# Shaping a minibinder for an Aha1-like domain protein

The target is an Activator of Hsp90 ATPase homologue 1/2-like C-terminal domain-containing protein from Aurantimonadaceae, possibly a single domain of it. Its site combines an exposed strand, a helix bearing hydrophobic and acidic side chains, and neighbouring strands and loops.

Target sequence: MIAMSALPSNEKEIVIRDDGQLKIRKEIAASRKIVWRCLTEPNCLKAWWRDNIEFEPKEGGRFVEPWVDPTGRNRTTRAQVTSFHPPHGFVMVWADEEWTFDTVVSVSLGETESGTEVTIEHQGWEKAPEVDRSTLLLDHSAGWTAHLGNLATHAESHGDGPDGSGGRH

Starting minibinder, 87 residues: GIRIRVTDEFERMLRELFAARQAGDYDRVAAILEKYRDSFPGDPGQAFVYNLIRDQFEAARADGSPEAYARFEDRFYRLYDALVMSR

Predicted starting complex, target first:
Amino acid sequence: MIAMSALPSNEKEIVIRDDGQLKIRKEIAASRKIVWRCLTEPNCLKAWWRDNIEFEPKEGGRFVEPWVDPTGRNRTTRAQVTSFHPPHGFVMVWADEEWTFDTVVSVSLGETESGTEVTIEHQGWEKAPEVDRSTLLLDHSAGWTAHLGNLATHAESHGDGPDGSGGRH
Amino acid sequence: GIRIRVTDEFERMLRELFAARQAGDYDRVAAILEKYRDSFPGDPGQAFVYNLIRDQFEAARADGSPEAYARFEDRFYRLYDALVMSR
Repeated sequence: MIAMSALPSNEKEIVIRDDGQLKIRKEIAASRKIVWRCLTEPNCLKAWWRDNIEFEPKEGGRFVEPWVDPTGRNRTTRAQVTSFHPPHGFVMVWADEEWTFDTVVSVSLGETESGTEVTIEHQGWEKAPEVDRSTLLLDHSAGWTAHLGNLATHAESHGDGPDGSGGRH
Repeated sequence: GIRIRVTDEFERMLRELFAARQAGDYDRVAAILEKYRDSFPGDPGQAFVYNLIRDQFEAARADGSPEAYARFEDRFYRLYDALVMSR
């Protein structure tokens, strides 16, 4: 039997708020400029999120994420940018194609002493069928937490911007 | 808020459910849910997820329609992907 100190230092944990909103924060040890590029430049986004994502990083731009669920069925998540303020954040209207409703995703970046805090707020779940709300909240809370973890890993490993700006070496 | 820790036993349950679902074996899904019914009393987040899966499965089984099972499958596979397979 393996004993003592068995808990991993990076054990996955998902937090769901009581108010029916998703608000997930991640501190990233990279400058806001680097984190912003990772969120908005297609080659960066494809490297850590999904290689077939389409994103037009501008007001009125589209976000399209084709994916295959574990049963092999093709799915598509679509969003449209309604607010875009580099390097501070953006807002999207967001829905899976089969949903009869839409939601709002807000992405915001704040500078911190050690890097950047990214905040994801995902609202509008009251528009979903009541029977589905808990599942959707859990699924998207887990999903956004995973995405922010991948963003952090990517941004912290690729601190050099394409133009060589920032605190490289 | 609700904190969900993905411990070894909790992940084991999810992987057992995933395998049973891949085989199309809903009697096996029911058996696994019964096996784990009392496994997480001290972890409210894990208990919440267990109860959510069980309640959605039981609703789908009571309905019996392909659409009801498809909704259960969609929700379970999203949870599994996020909790077990993500990244």

The binder's first strand pairs with target residues Lys12 to Ile16, while its third and fourth helices lie against the target helix. All structures and binding effects described here are computed rather than measured. Each candidate is compared with the parent sequence, the best design up to that point.

## Ile4Phe and Arg75Ser

Q: What follows from enlarging binder strand residue Ile4 while shortening Arg75 in the fourth helix?

A: Predicted affinity decreases sharply. Binder Ile4 originally shares backbone hydrogen bonding and side-chain contact with target Ile14, and binder Arg75 forms a salt bridge with target Asp132. The candidate cannot be placed reliably. Crowding, the missing charge or both could be responsible.

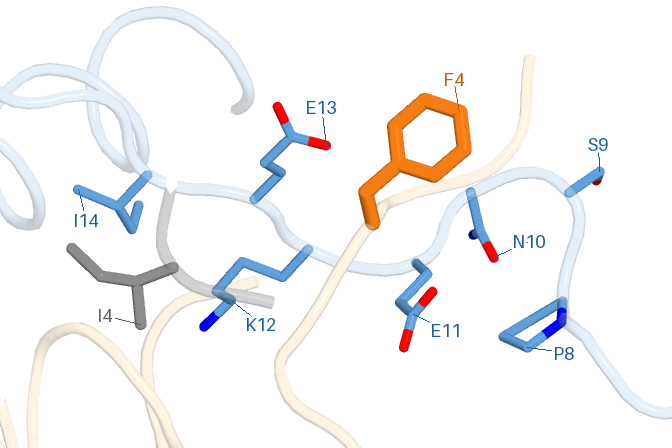
Ile4Phe is overlaid on the parent pose near target Lys12, Glu13 and Ile14, with the old side chain gray, the new one orange and target residues blue. The close-ups each come from a single predicted structure, whose polar contacts are dashed; the text goes by what most predictions agree on, which may be fewer bonds.

## Pro41Ala

Q: Does replacing a binder loop proline with alanine matter?

A: The substitution is predicted to boost binding and is carried forward. Neither residue holds a steady contact with the target, although binder Leu83 now meets target Ile14. Any benefit is presumably indirect, perhaps from a less constrained loop.

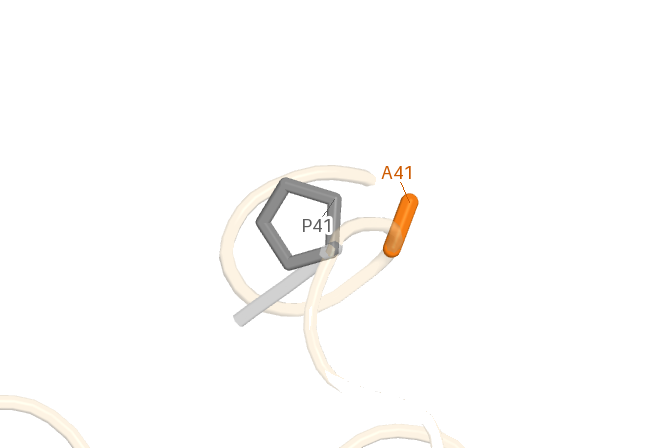
Pro41Ala is shown with no target residue near enough to draw.

## Ala82Tyr

Q: How does tyrosine fare in place of Ala82 in the binder's fourth helix?

A: This candidate is predicted to bind far worse. Ala82 sits close enough to hydrogen-bond to target Lys12 through the backbone, whereas tyrosine leaves no dependable binding arrangement. There is probably too little room for a ring.

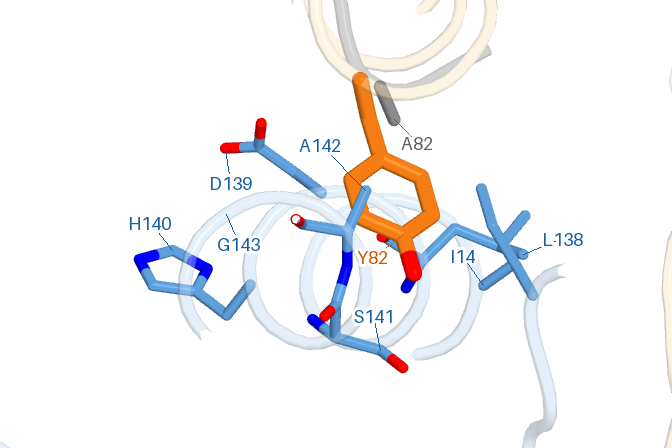
Ala82Tyr is overlaid on the parent pose beside target Ile14, Leu138 and Ala142.

## Ile4Asn

Q: What does a polar amide do at binder position 4?

A: Predicted affinity is much lower. In the parent sequence, Ile4 pairs with the backbone of target Ile14 and rests against target Leu138. Asparagine yields no convincing complex, plausibly because its amide suits these hydrophobic surroundings poorly.

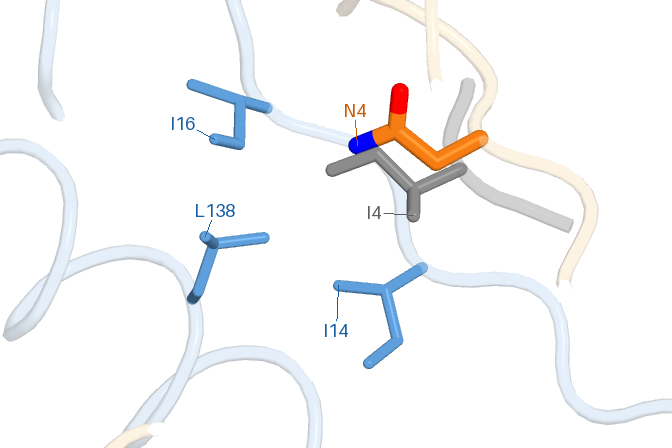
Ile4Asn is overlaid on the parent pose among target Ile14, Ile16 and Leu138.

## Ile4Met and Asp81Ile

Q: What happens with methionine in the binder's strand and isoleucine in its fourth helix?

A: Together they are predicted to diminish binding greatly. Ile4 supports the strand pairing, while Asp81 touches target Pro70 and lies near the like charge of target Asp139. The candidate's placement is uncertain. Methionine is hydrophobic but lacks isoleucine's strand-favoring branch, which may matter, though neither substitution is tested alone.

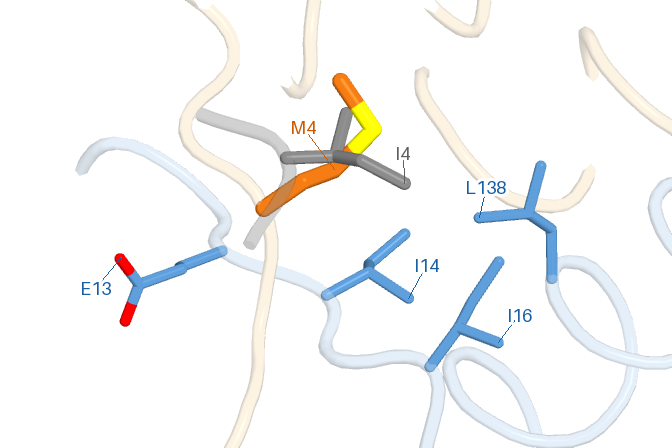
Ile4Met is overlaid on the parent pose near target Ile14, Ile16 and Leu138.

## Ile2Phe and Phe18Leu

Q: How does the binder respond to gaining a ring in its first strand and giving one up in its first helix?

A: Predicted affinity decreases steeply. Ile2 pairs with the backbone of target Ile16, and Phe18 leans on target Pro70. With both replaced, no trustworthy complex emerges. Either the strand pairing or the proline contact could be disturbed.

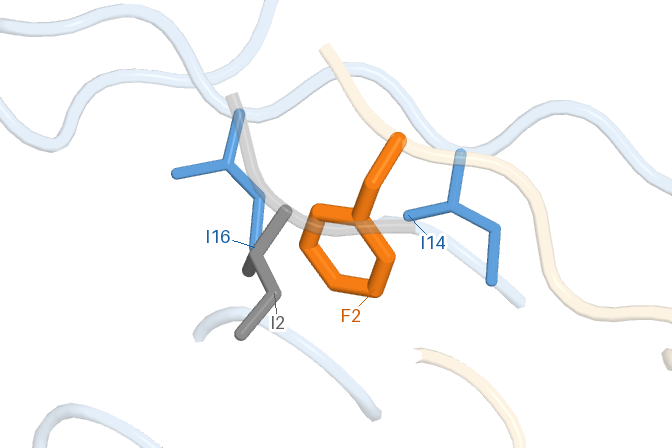
Ile2Phe appears with target Ile14 and Ile16.

## Ile4His

Q: What is the effect of histidine at binder position 4?

A: The candidate is predicted to bind much worse. It has no reliable placement, so Ile4's contacts with target Ile14 and Leu138 have no clear counterpart. Like phenylalanine, asparagine and methionine, histidine lacks a branch at the beta carbon, suggesting that shape matters here.

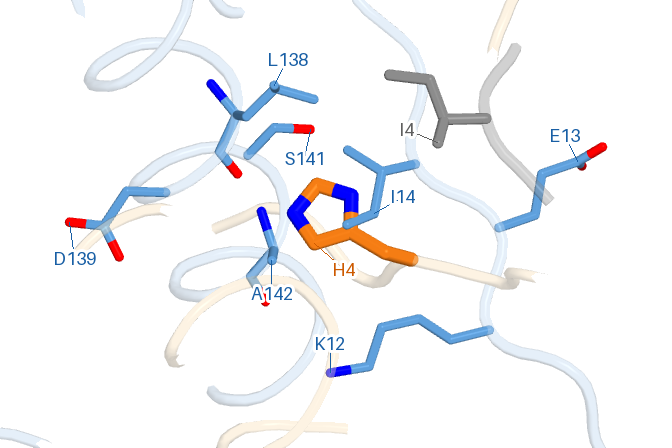
Ile4His is overlaid on the parent pose near target Ile14, Leu138 and Ala142.

## Tyr77Glu

Q: How does glutamate compare with Tyr77 in the binder's fourth helix?

A: Predicted affinity is lower. Tyrosine nestles against target Trp67, Asp69, Pro70 and Arg75, hydrogen-bonding to that arginine. Glutamate only grazes target Pro70 and Thr71, and probably cannot replace the ring's broad surface. Binder Phe48 and Leu83 also lose their respective contacts with target Ser134 and Ile14.

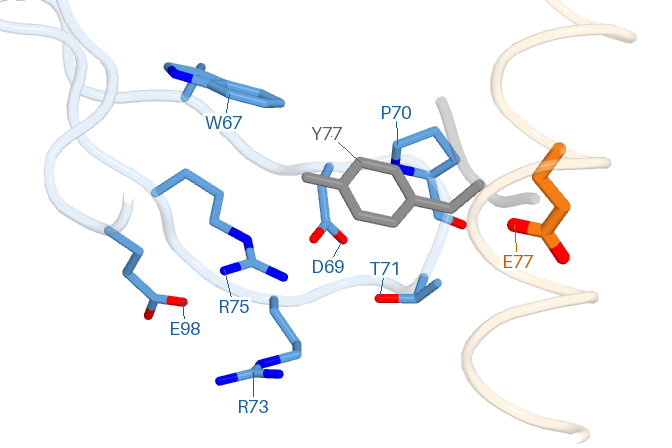
Tyr77Glu is shown among target Trp67, Asp69, Pro70, Thr71 and Arg75.

## Gly1Glu and Leu83Phe

Q: What comes of glutamate at the binder's N-terminus together with phenylalanine in its fourth helix?

A: Predicted affinity increases greatly, and both substitutions join the parent sequence. Where Gly1 merely brushes the target, Glu1 lies against target Val15 and makes a backbone hydrogen bond to target Asp18. Phe83 keeps leucine's contact with target Ile14 and also reaches target Leu138, which binder Ile4 no longer touches. The ring may fill this hydrophobic patch more fully, but either substitution could contribute.

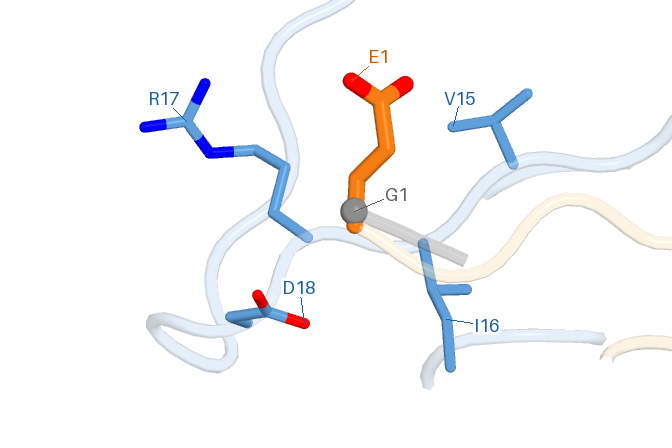
Gly1Glu appears beside target Val15, Ile16, Arg17 and Asp18.

## Leu79Met and Ser86Glu

Q: What do methionine in the binder's fourth helix and glutamate in its tail bring?

A: The pair is predicted to diminish binding. Leu79 contacts target Thr135 and Leu138, but methionine keeps only Leu138. Position 86 skims the target with either residue, and binder Phe18 and Tyr80 both lose contact with target Pro70. Looser packing is a plausible cause, though the two substitutions' effects cannot be separated.

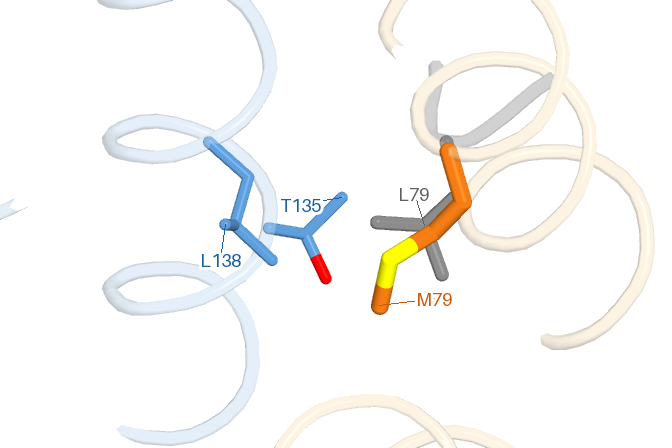
Leu79Met is shown with target Thr135 and Leu138.

## Asp81Gly

Q: What results from removing the side chain of Asp81 in the binder's fourth helix?

A: The candidate is predicted to bind better and becomes the parent sequence. Glycine gives up most of the contact with target Pro70 but removes a negative charge near target Asp139, which now forms a salt bridge with binder Arg87. Binder Tyr77 and Met85 gain contacts with target Trp67 and Pro70, respectively. Relief of charge repulsion is a likely explanation.

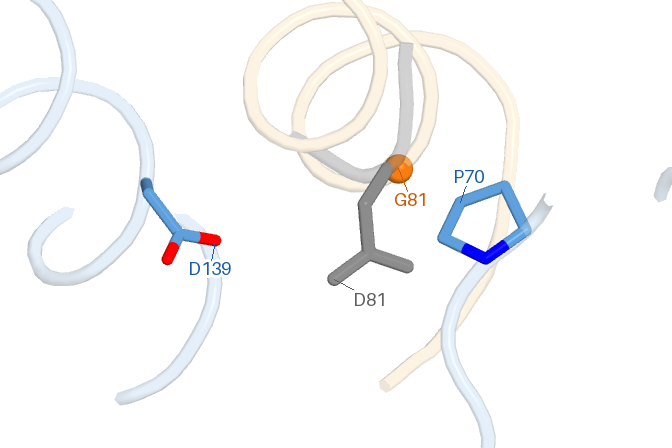
Asp81Gly appears with target Pro70 and Asp139.

## Phe83Leu

Q: What happens when binder position 83 returns to leucine?

A: Predicted affinity decreases. Leucine still touches target Ile14 but falls short of target Leu138. This single substitution indicates that phenylalanine contributes in its own right, probably by spanning both residues.

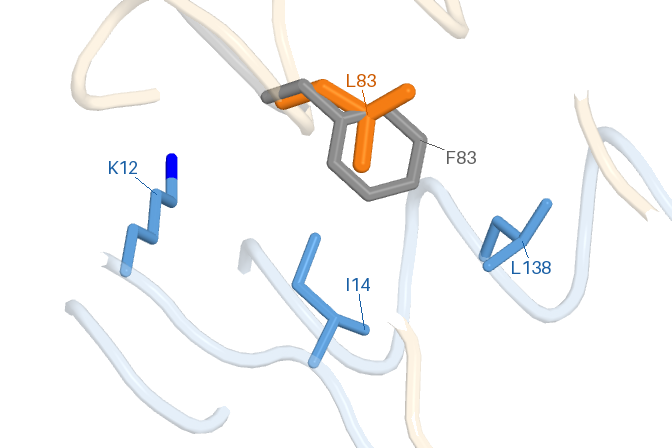
Phe83Leu is shown near target Lys12, Ile14 and Leu138.

## Gln56His

Q: How does histidine compare with Gln56 in the binder's third helix?

A: Predicted affinity is essentially unchanged, and the parent sequence stays. Both side chains hydrogen-bond to the backbone of target Val131, which may explain the tie. Binder Tyr77 trades contacts with target Trp67, Asp69 and Arg75 for Thr71, with no evident net cost.

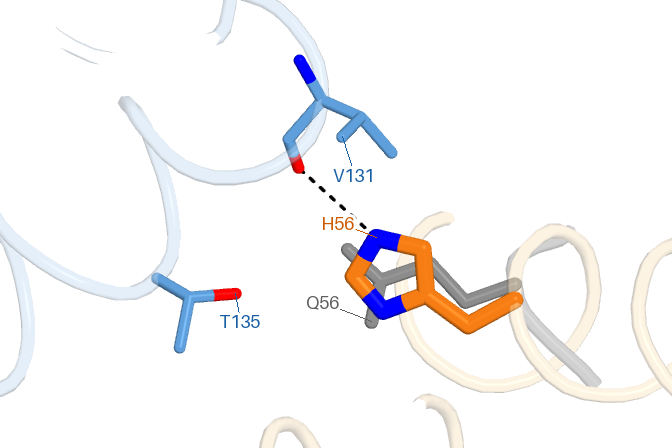
Gln56His appears beside target Val131 and Thr135.

## Phe83Glu

Q: What does a negative charge do at binder position 83?

A: It is predicted to diminish binding severely. Phenylalanine's contacts with target Ile14 and Leu138 vanish, glutamate finds no lasting partner, and the binder sits differently on the target. Burying a charge against this hydrophobic patch is probably too costly.

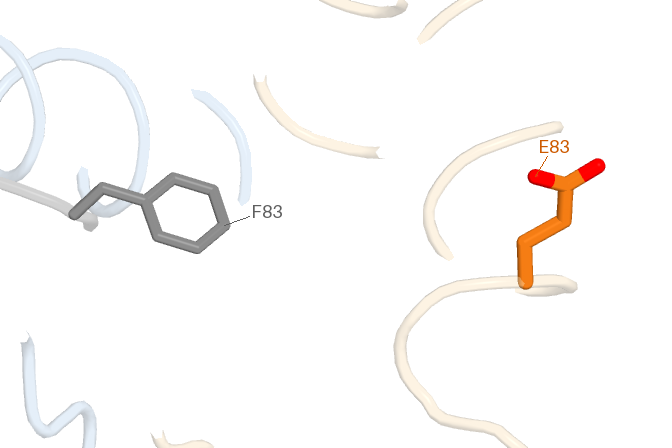
Phe83Glu is shown with the parent overlaid on the candidate's pose and no target residue near enough to draw.

## Phe83Gly and Met85Leu

Q: How does the binder fare with glycine at position 83 and leucine in the following loop?

A: Predicted affinity is far lower. Leu85 preserves methionine's backbone hydrogen bond to target Lys12 and its contact with target Pro70, whereas Gly83 scarcely reaches target Lys12 and Ile14. Binder Ile4 and Val6 gain contacts on the vacated patch, and Tyr77 loses target Trp67. The missing ring is the likelier cause, although a role for Met85Leu cannot be excluded.

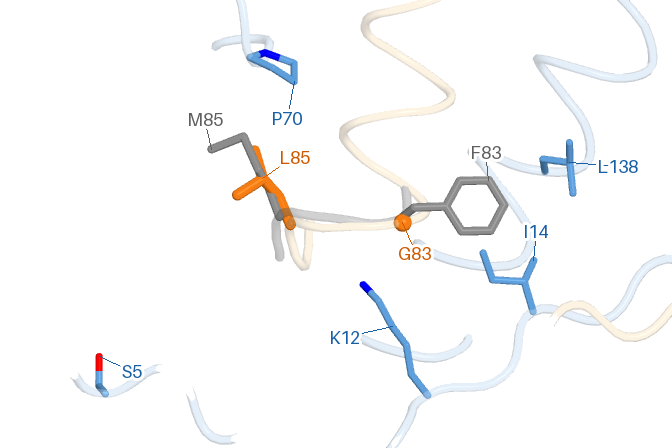
Phe83Gly and Met85Leu appear with target Lys12, Ile14, Pro70 and Leu138.

## The resulting design

The best design overall carries Gly1Glu, Pro41Ala, Asp81Gly and Leu83Phe. It is predicted to bind far better than the starting minibinder, and its interface is modelled with confidence.

Final sequence: EIRIRVTDEFERMLRELFAARQAGDYDRVAAILEKYRDSFAGDPGQAFVYNLIRDQFEAARADGSPEAYARFEDRFYRLYGAFVMSR

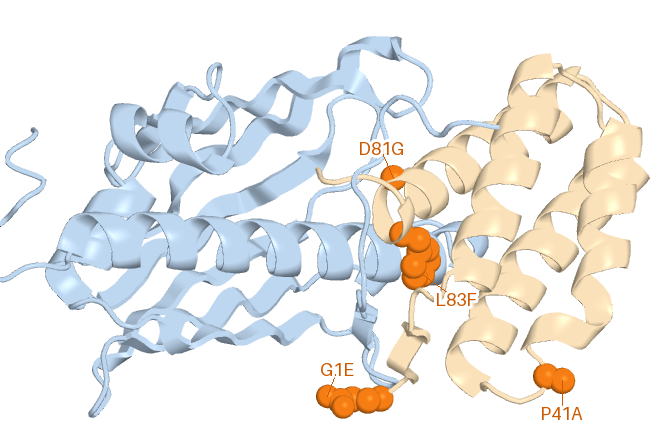
The whole complex shows the target in pale blue and the binder in pale orange, with side chains that differ from the start as orange spheres.

## What this target wants from a binder

The predictions favor a binder strand that pairs with target Lys12 to Ile16 through the branched hydrophobic residues Ile2, Ile4 and Val6. In the fourth helix, they favor an aromatic residue at 83 spanning target Ile14 and Leu138, tyrosine at 77 beside target Pro70, a small residue at 82 and, less certainly, leucine at 79. Glycine is preferred to aspartate at 81, and alanine to proline at 41, away from the interface.

Complementary charges surround this core in the model. Binder Arg3 meets target Glu13, binder Asp74 meets target Arg73 and Arg75, and binder Arg75, Arg78 and Arg87 engage acidic target residues, including Asp132 and Asp139. Binder position 56 accepts either glutamine or histidine as a hydrogen-bonding partner.

The predictions argue against replacing binder Ile4, adding bulk at 82, shrinking the side chain at 83, or placing acidic residues at 77, 81 or 83.